User: The target is a glyoxalase/bleomycin resistance/dioxygenase family protein from Microbacteriaceae.

Target sequence: MGSPLVSDVAHSGLTVADLDDALELWCAGLGFTLERTFTLDADVTVATTGVQEAVVRAAMVTLGPHRIELLQYDPARTPESVGSPAILGTVHIALTVADIDRALELCAAHGWRPVGAPHRMTEGARAGTRIIYLEGVLGGFLELIAPPQLP

Starting minibinder: MIIDEELARALIRRARRLFAKPGEEFEVLEAKLIPESEDDYYFVIVYRLRKGDEVREVEVEISRRTIERVRRAVERR

Folding the sequences together gives this model.
């Protein structure tokens, strides 16, 4: 019997409008570490993604064992609508934060709007946890989770 | 010139602010302008981060758009 087919989750990808602005949010704001930047030329881009006539600038950012690949396609491809987290195939990234109100302010300054006020869970092991989704103004979803912590 | 000494220092300060964590020593190993095409260019910074015995070296590219944004901020002072 051989090794498992999948050996690791290498990263989660997130397409952004402006890589340098995303690095402001993810590194300076959210505390991720920049591992490296790289570029995919148009030939590699079409061969690997099927996207024609585009160049990709990318950055790998890390926090603990987790890696997020931030990608900027040039030219940008703006969605027809921002969508909904209920739409089949939608993916999001959830971040545990100590101060959800500060995280909301920071994310909003970079185009991530909360869909409402953070909701406080009332029962079970998650009682006191505050949770809210963020919607990117150009699409995409993040989730902020603040466990009950010392005030 | 496209990037003078003042602008280069501002770009380096930006990299330090974005990428150095509290307690890390930040050292620039290389900083240079790279022409990409007739009308485009980017700035490359190679820096070293040190905290105790841990050392890492990182290369970051800064786009023309960001260079111009920083230039405008420097010129307003």
């Amino acid at each position: 019997m051989g090794s498992p087919l999948v050996s690791d989750v290498a990263h989660s990808g997130l397409t952004v409008a402006d890589l340098d602005d995303a690095l402001e949010l993810w590194c300076a704001g959210l505390g991720f570490t920049l591992e490296r930047t790289f570029t995919l030329d148009a030939d590699v881009t079409v061969a690997t993604t099927g996207v024609q006539e585009a160049v990709v600038r990318a950055a790998m950012v890390t926090l603990g064992p987790h890696r997020i690949e931030l990608l900027q396609y040039d030219p940008a491809r703006t969605p027809e609508s921002v969508g909904s987290p209920a739409i089949l195939g939608t993916v999001h990234i959830a971040l545990t934060v100590a101060d959800i109100d500060r995280a909301l302010e920071l994310c909003a300054a970079h185009g991530w709007r909360p869909v409402g006020a953070p909701h406080r869970m009332t029962e079970g092991a998650r009682a006191g946890t505050r949770i809210i989704y963020l919607e990117g103004v150009l699409g995409g979803f993040l989730e902020l989770i603040a466990p009950p912590q010392l005030p | 010139m496209i990037i003078d000494e003042e602008l280069a220092r501002a770009l380096i300060r930006r990299a330090r602010r974005l990428f150095a964590k509290p307690g890390e020593e930040f050292e620039v190993l290389e900083a240079k302008l790279i022409p990409e095409s007739e009308d485009d260019y980017y700035f490359v910074i190679v820096y070293r981060l040190r905290k105790g015995d841990e050392v890492r070296e990182v290369e970051v590219e800064i786009s023309r758009r960001t260079i111009e944004r920083v230039r405008r901020a420097v010129e307003r002072r």

All structures and outcomes here come from computation, with nothing measured experimentally.

What happens when the binder takes p.Arg56His, p.Thr66His and p.Arg69His?

Model: It ranks far worse than the start, which remains the incumbent. Binder Thr66 originally hydrogen-bonds to target Asp20, Arg69 forms a salt bridge with target Asp18, and Arg56 only grazes target Thr33. The variant cannot be placed reliably, so its contacts are unknown, but mostly neutral histidine probably suits those aspartates poorly.

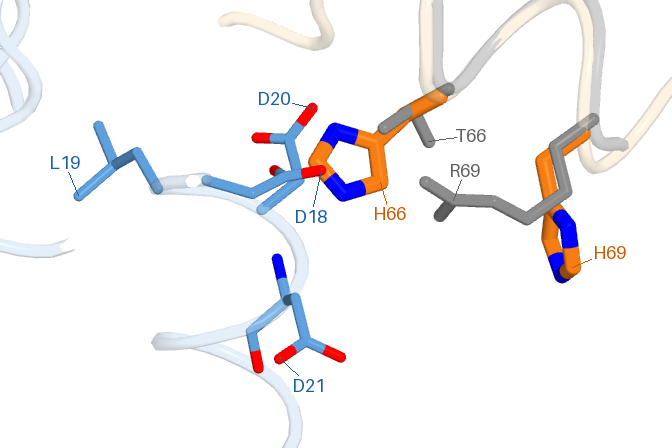
Binder edits p.Thr66His and p.Arg69His are overlaid on the earlier pose, with old side chains gray, new ones orange and target residues, including Asp18 and Asp20, blue. Throughout, dashed lines are the polar contacts of just the one model drawn; a bond that most other predictions lack is treated as absent in the text.

User: What about p.Arg14Val, p.Glu59Asp and p.Arg65Gln?

Model: This is expected to be a much weaker binder. The incumbent's Arg14 and Arg65 pair with target Glu24 and Asp18, while its Glu59 backbone bonds to target Thr37. No dependable pose emerges, plausibly because valine and glutamine cannot form salt bridges.

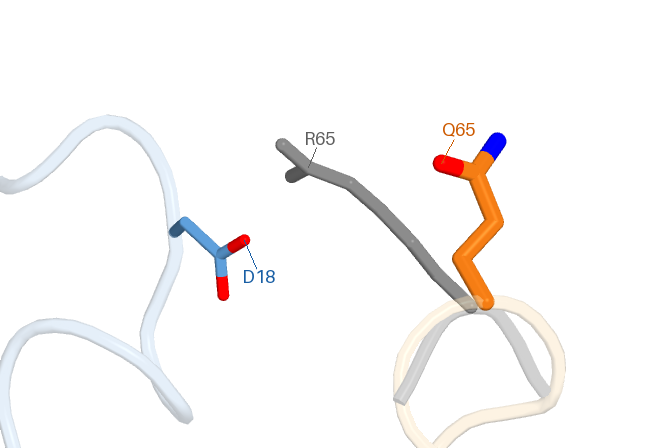
The edit p.Arg65Gln is overlaid near target Asp18.

User: How do p.Arg14Tyr, p.Arg17Ser and p.Arg65Tyr fare?

Model: They come out far behind in the prediction. Arg14 and Arg17, on the binder's first helix, both pair with target Glu24, and Arg65, on its second, with target Asp18. The new contacts are uncertain, but hydroxyl groups seem poor substitutes for positive charge.

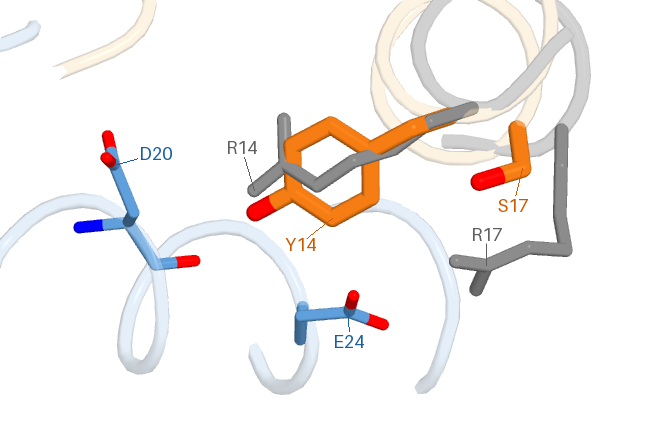
The edits p.Arg14Tyr and p.Arg17Ser are overlaid near target Asp20 and Glu24.

User: And p.Val58Gly, p.Glu61Thr and p.Ser63Pro?

Model: That step ranks far worse. Along the binder's third strand, Val58 rests on target Leu34, the Glu61 backbone bonds to target Arg57, and Ser63 bonds to target Asp20 through backbone and side chain. Glycine offers no side chain and proline no hydrogen-bond donor, which may explain why the pose becomes uncertain.

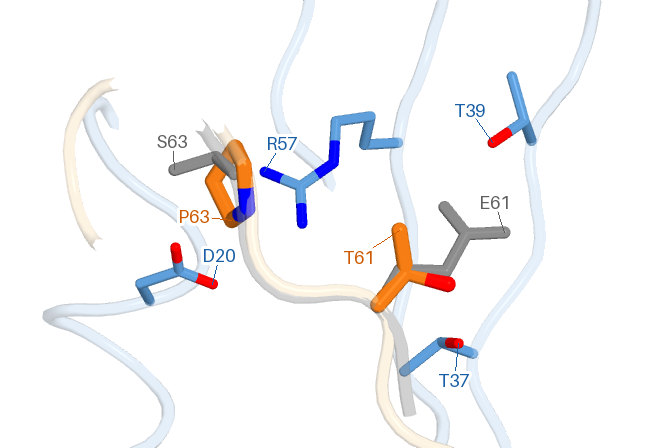
The edits p.Glu61Thr and p.Ser63Pro are overlaid near target Asp20 and Arg57.

User: What do p.Arg14Leu, p.Phe19Tyr and p.Arg65Tyr do?

Model: They are predicted to be very harmful. Phe19, on the binder's first helix, lies against target Leu23, Cys27 and Leu34. An added hydroxyl may suit that hydrophobic patch badly, though the pose is unresolved and losing the arginines' salt bridges could be explanation enough.

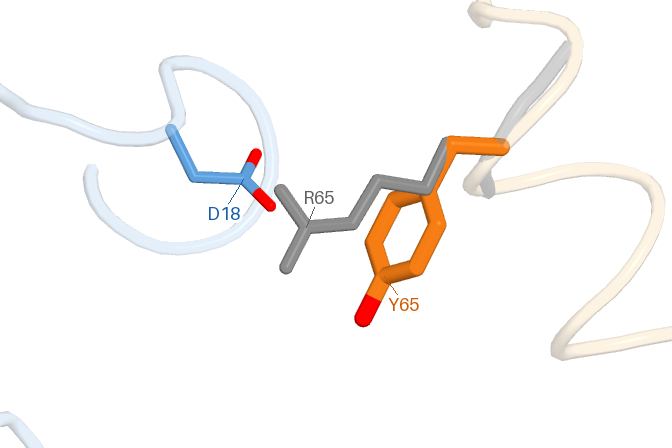
The edit p.Arg65Tyr is overlaid beside target Asp18.

User: Suppose the edits are p.Leu18Trp, p.Val58Met and p.Val60Phe?

Model: A much weaker binder is expected. In the incumbent, Leu18 leans on target Glu24 and both valines meet target Leu34. The replacements are all hydrophobic but larger, so crowding is plausible, although there is no trustworthy pose to show it.

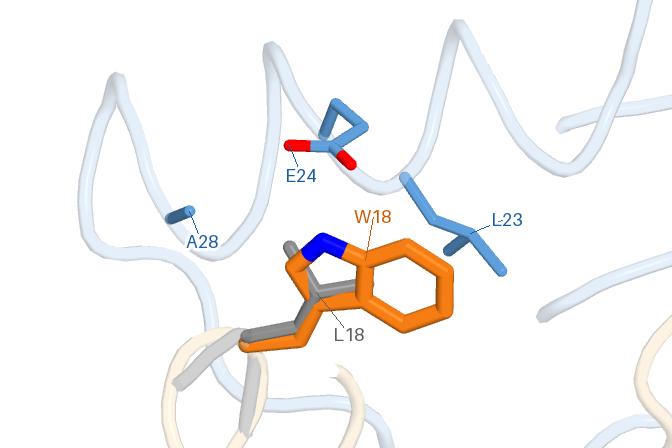
The edit p.Leu18Trp is overlaid near target Leu23, Glu24 and Ala28.

User: What comes of p.Lys21Thr, p.Glu61Asn and p.Ser63Asp?

Model: The variant falls far behind in the prediction. Lys21 reaches from a binder loop to hydrogen-bond with the backbone of target Gly31 and Phe32. The new geometry is uncertain, but threonine is probably too short for that, and aspartate at binder position 63 could repel target Asp20.

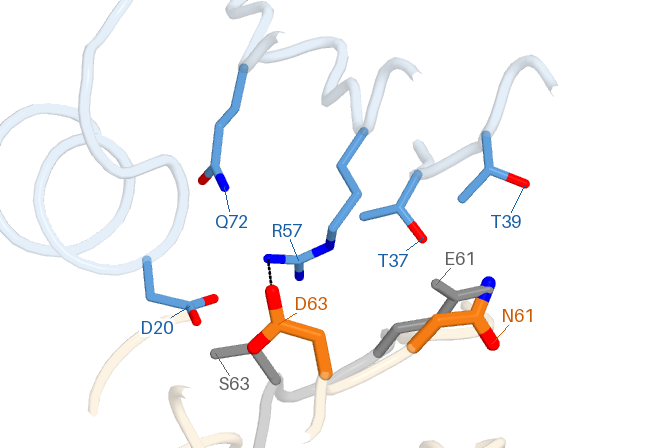
The edits p.Glu61Asn and p.Ser63Asp appear with target Asp20, Thr37 and Arg57.

User: How about p.Lys21Arg, p.Glu57Lys and p.Arg76Glu?

Model: These rank far worse. Of the binder residues replaced, only Lys21 touches the target steadily. Arginine keeps its charge, but the broader tip may fit the target backbone poorly. With no reliable pose, indirect effects of the two charge reversals are also possible.

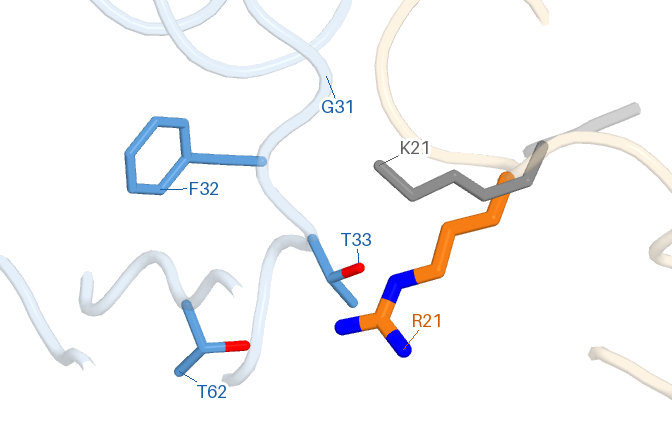
The edit p.Lys21Arg is overlaid near target Gly31, Phe32 and Thr33.

User: And p.Phe19Ile, p.Glu61Gln and p.Arg65Gln?

Model: Together they are predicted to be strongly harmful. The binder gives up its ring on the hydrophobic patch and a charge beside target Asp18, and its placement becomes doubtful. Those losses seem likelier causes than the edit at Glu61, whose bond to target Arg57 uses the binder's backbone.

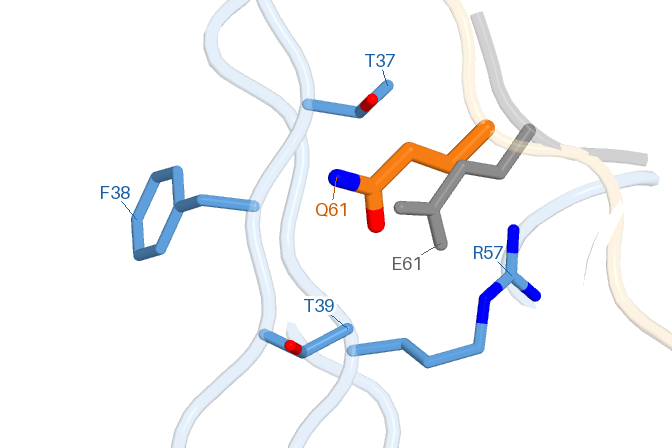
The edit p.Glu61Gln appears with target Thr37, Thr39 and Arg57.

User: Where do p.Val58Glu, p.Ile62Val and p.Ser63Asn land?

Model: They rank worse than the incumbent. Binder Ile62 hardly meets target Asp20, so the other edits are more suspect. Glutamate would put charge against target Leu34, and asparagine may miss serine's bonding geometry with target Asp20. The model is too uncertain to confirm either.

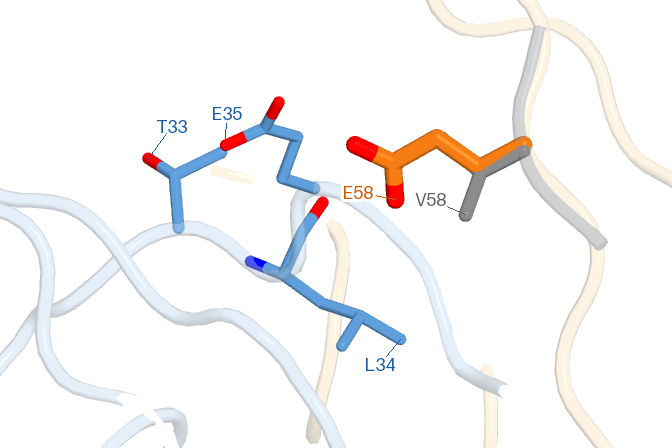
The edit p.Val58Glu is overlaid near target Thr33, Leu34 and Glu35.

User: What follows from p.Phe19His, p.Ser63Asn and p.Thr66Ile?

Model: The result is expected to be a far weaker binder. The incumbent's Ser63 and Thr66 both offer hydroxyls to target Asp20, and both are removed, while histidine is more polar than the phenylalanine on the hydrophobic patch. Any of these could account for the unresolved pose.

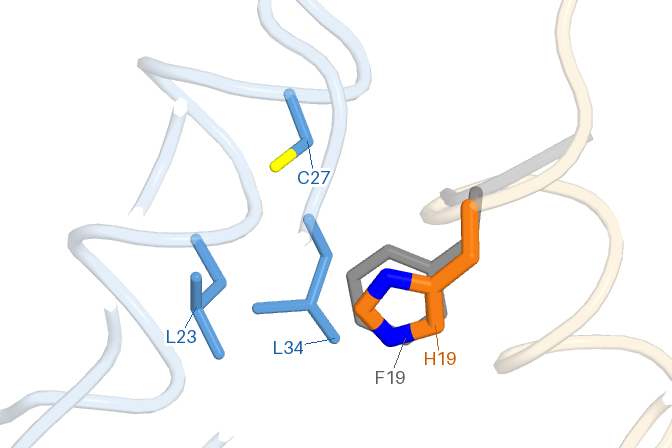
The edit p.Phe19His is overlaid near target Leu23, Cys27 and Leu34.

User: What about p.Phe43Leu, p.Val58Glu and p.Glu61His?

Model: This step comes out far behind in the prediction. Glutamate again replaces the binder valine on target Leu34, a likely mismatch, and whether the backbone bond to target Arg57 survives is unknown. Binder Phe43, on the second strand, has no lasting target contact but might support the fold.

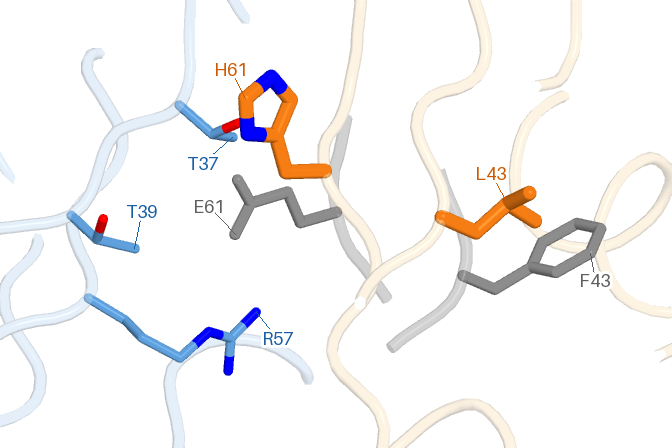
The edits p.Glu61His and p.Phe43Leu appear with target Thr37, Thr39 and Arg57.

User: How do p.Leu18Ile, p.Glu30Arg and p.Glu61Gln fare?

Model: They rank far better, and all three carry forward in a new incumbent. Binder Ile18 keeps leucine's contact with target Glu24 and adds target Ala28, suggesting that different branching fits this target helix more closely. Binder Gln61 retains the backbone bond to target Arg57, while position 30, on the first strand, has no steady contact before or after.

Replacing both glutamates also makes the binder more positive, which may suit this acidic site. No edit can take sole credit, and p.Glu61Gln also belongs to an earlier losing combination.

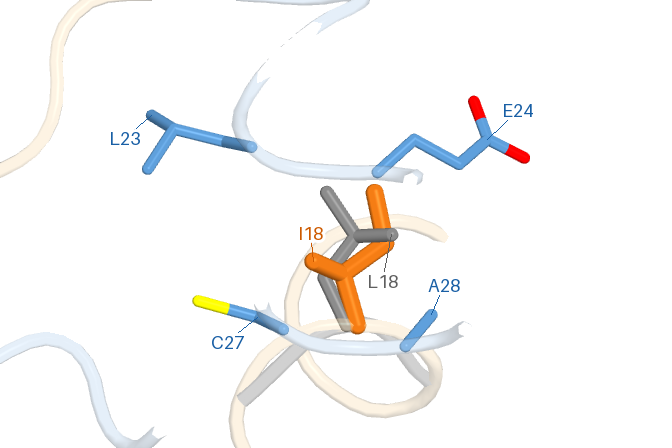
The edit p.Leu18Ile appears with target Leu23, Glu24, Cys27 and Ala28.

User: What do p.Glu59Leu, p.Ile62Arg and p.Thr66Leu do?

Model: Against the new incumbent, they are predicted to be very harmful. Leucine cannot reproduce binder Thr66's side-chain hydrogen bond to target Asp20. The other edits might disturb the third strand, where Glu59's backbone bonds to target Thr37, but the new arrangement is unclear.

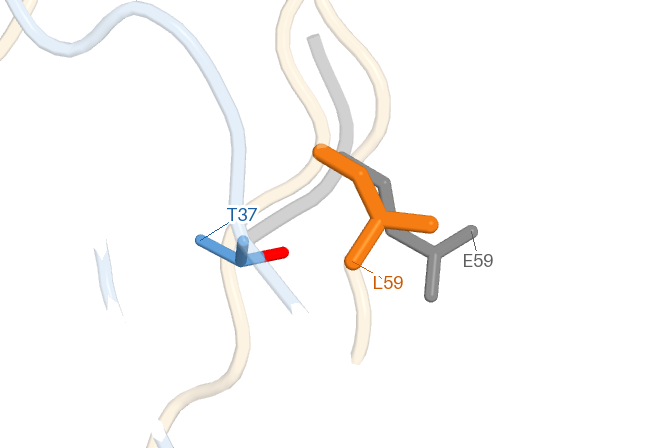
The edit p.Glu59Leu is overlaid beside target Thr37.

User: And p.Phe19Leu, p.Lys21Ala and p.Gln61Lys?

Model: That variant ranks far worse. This incumbent's Lys21 bonds to the backbone of target Cys27, Gly31 and Phe32, which alanine's side chain cannot do. Leucine may also cover less of the hydrophobic patch, and lysine at position 61 could repel target Arg57. No firm pose separates these possibilities.

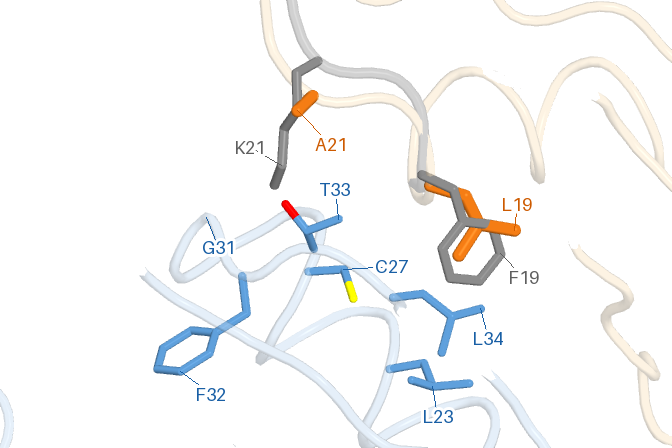
The edits p.Phe19Leu and p.Lys21Ala are overlaid near target Cys27, Gly31, Phe32 and Leu34.

User: Suppose the binder takes p.Arg17His, p.Ile18Phe and p.Lys21Asn?

Model: Much weaker binding is expected. Its salt bridge from Arg17 to target Glu24 is probably lost, phenylalanine may crowd target Glu24 and Ala28, and asparagine lacks lysine's reach. These are chemical inferences, since the variant has no settled placement.

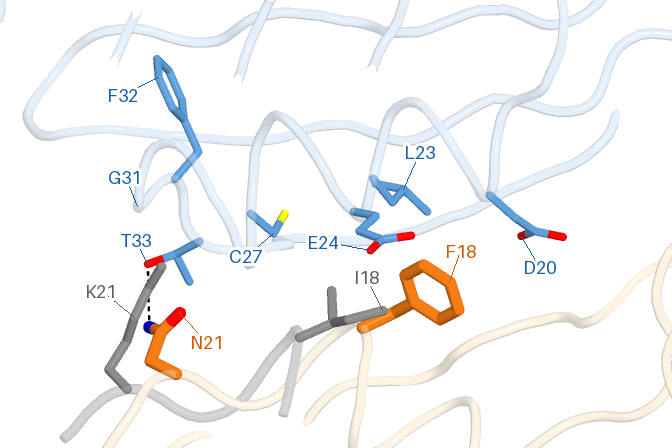
The edits p.Ile18Phe and p.Lys21Asn appear with target Glu24, Cys27, Gly31 and Phe32.

User: What comes of p.Phe19Lys, p.Glu59Lys and p.Ile62Phe?

Model: The prediction puts them far behind. A charged side chain replaces the binder ring that covers target Leu23, Cys27 and Leu34, and no convincing pose remains. Extra positive charge evidently does not rescue this combination, perhaps because that patch needs a nonpolar partner.

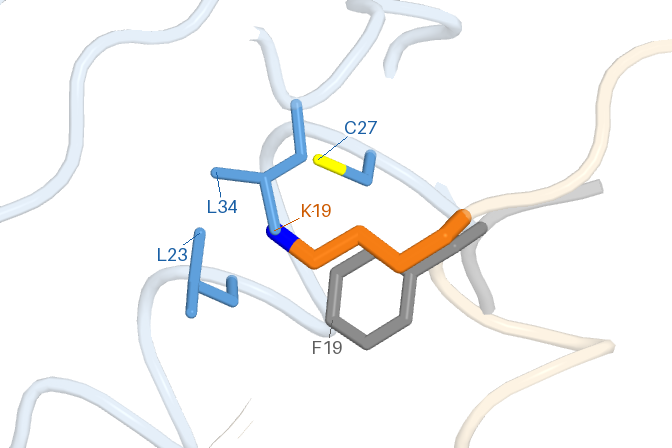
The edit p.Phe19Lys is overlaid near target Leu23, Cys27 and Leu34.

User: Where do p.Asp40Glu, p.Asp53Gly and p.Arg76Ala land?

Model: They come out ahead in the prediction and join the incumbent. These positions, in the binder's second strand, a loop and its second helix, have no persistent target contact before or after. Binder Tyr42 newly rests against target Arg57, so an indirect adjustment is possible, but the edited residues' contacts do not explain the gain.

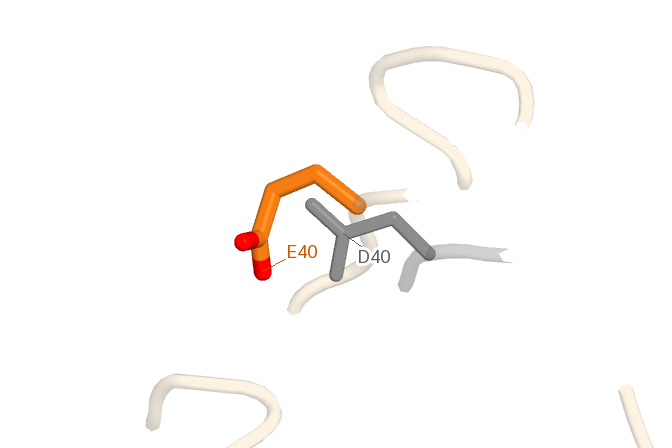
The edit p.Asp40Glu appears with no target residue close enough to draw.

User: How about p.Lys21Val, p.Val58Phe and p.Gln61Tyr?

Model: They rank far worse, so the incumbent stays. Its Gln61 bonds to target Arg57 through both backbone and side chain, which tyrosine may not match. Valine cannot supply binder Lys21's side-chain hydrogen bonds, and phenylalanine may crowd target Leu34, though the new contacts are undetermined.

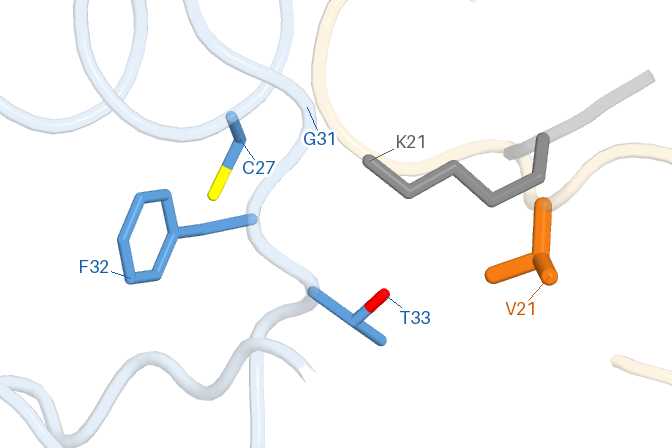
The edit p.Lys21Val appears with target Gly31, Phe32 and Thr33.

User: Which design is best overall, and what does this target want?

Model: The best design is: MIIDEELARALIRRARRIFAKPGEEFEVLRAKLIPESEDEYYFVIVYRLRKGGEVREVEVQISRRTIERVRRAVEAR

It carries p.Leu18Ile, p.Glu30Arg, p.Asp40Glu, p.Asp53Gly, p.Glu61Gln and p.Arg76Ala, ranks far better than the start and has a confidently predicted interface.

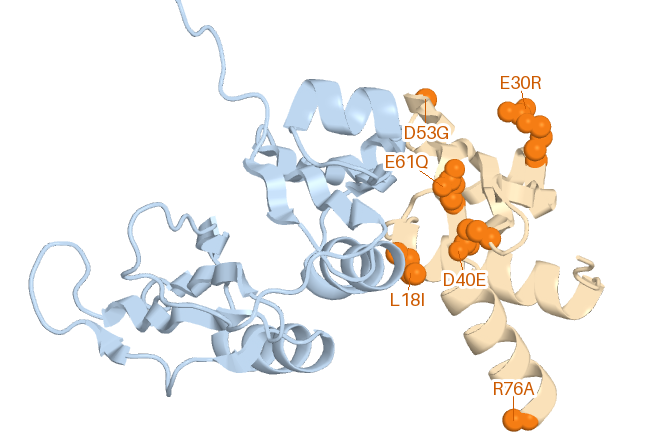
The final complex shows the target in pale blue and the binder in pale orange, with side chains that differ from the start as orange spheres.

The predictions favor meeting the target's acidic residues with positive charges and hydroxyls: binder Arg14 and Arg17 for target Glu24, Arg65 for target Asp18, and Ser63 and Thr66 for target Asp20. They also favor closely sized hydrophobic groups, with binder Ile18 against target Glu24 and Ala28, Phe19 across target Leu23, Cys27 and Leu34, and Val58 and Val60 on target Leu34.

Around these, the binder's long Lys21 and Arg56 side chains hydrogen-bond to the target backbone, its Glu59 backbone bonds to target Thr37, and its neutral Gln61 and aromatic Tyr42 engage target Arg57.

Because every step combines edits, rules for single positions remain inferences. Within that limit, the predictions favor keeping binder Phe19 and Lys21, as even similar replacements occur only in losing variants. They argue against removing the partners of the target's acidic residues, placing bulky rings at binder positions 18, 58 or 60, and putting charge on the hydrophobic patch.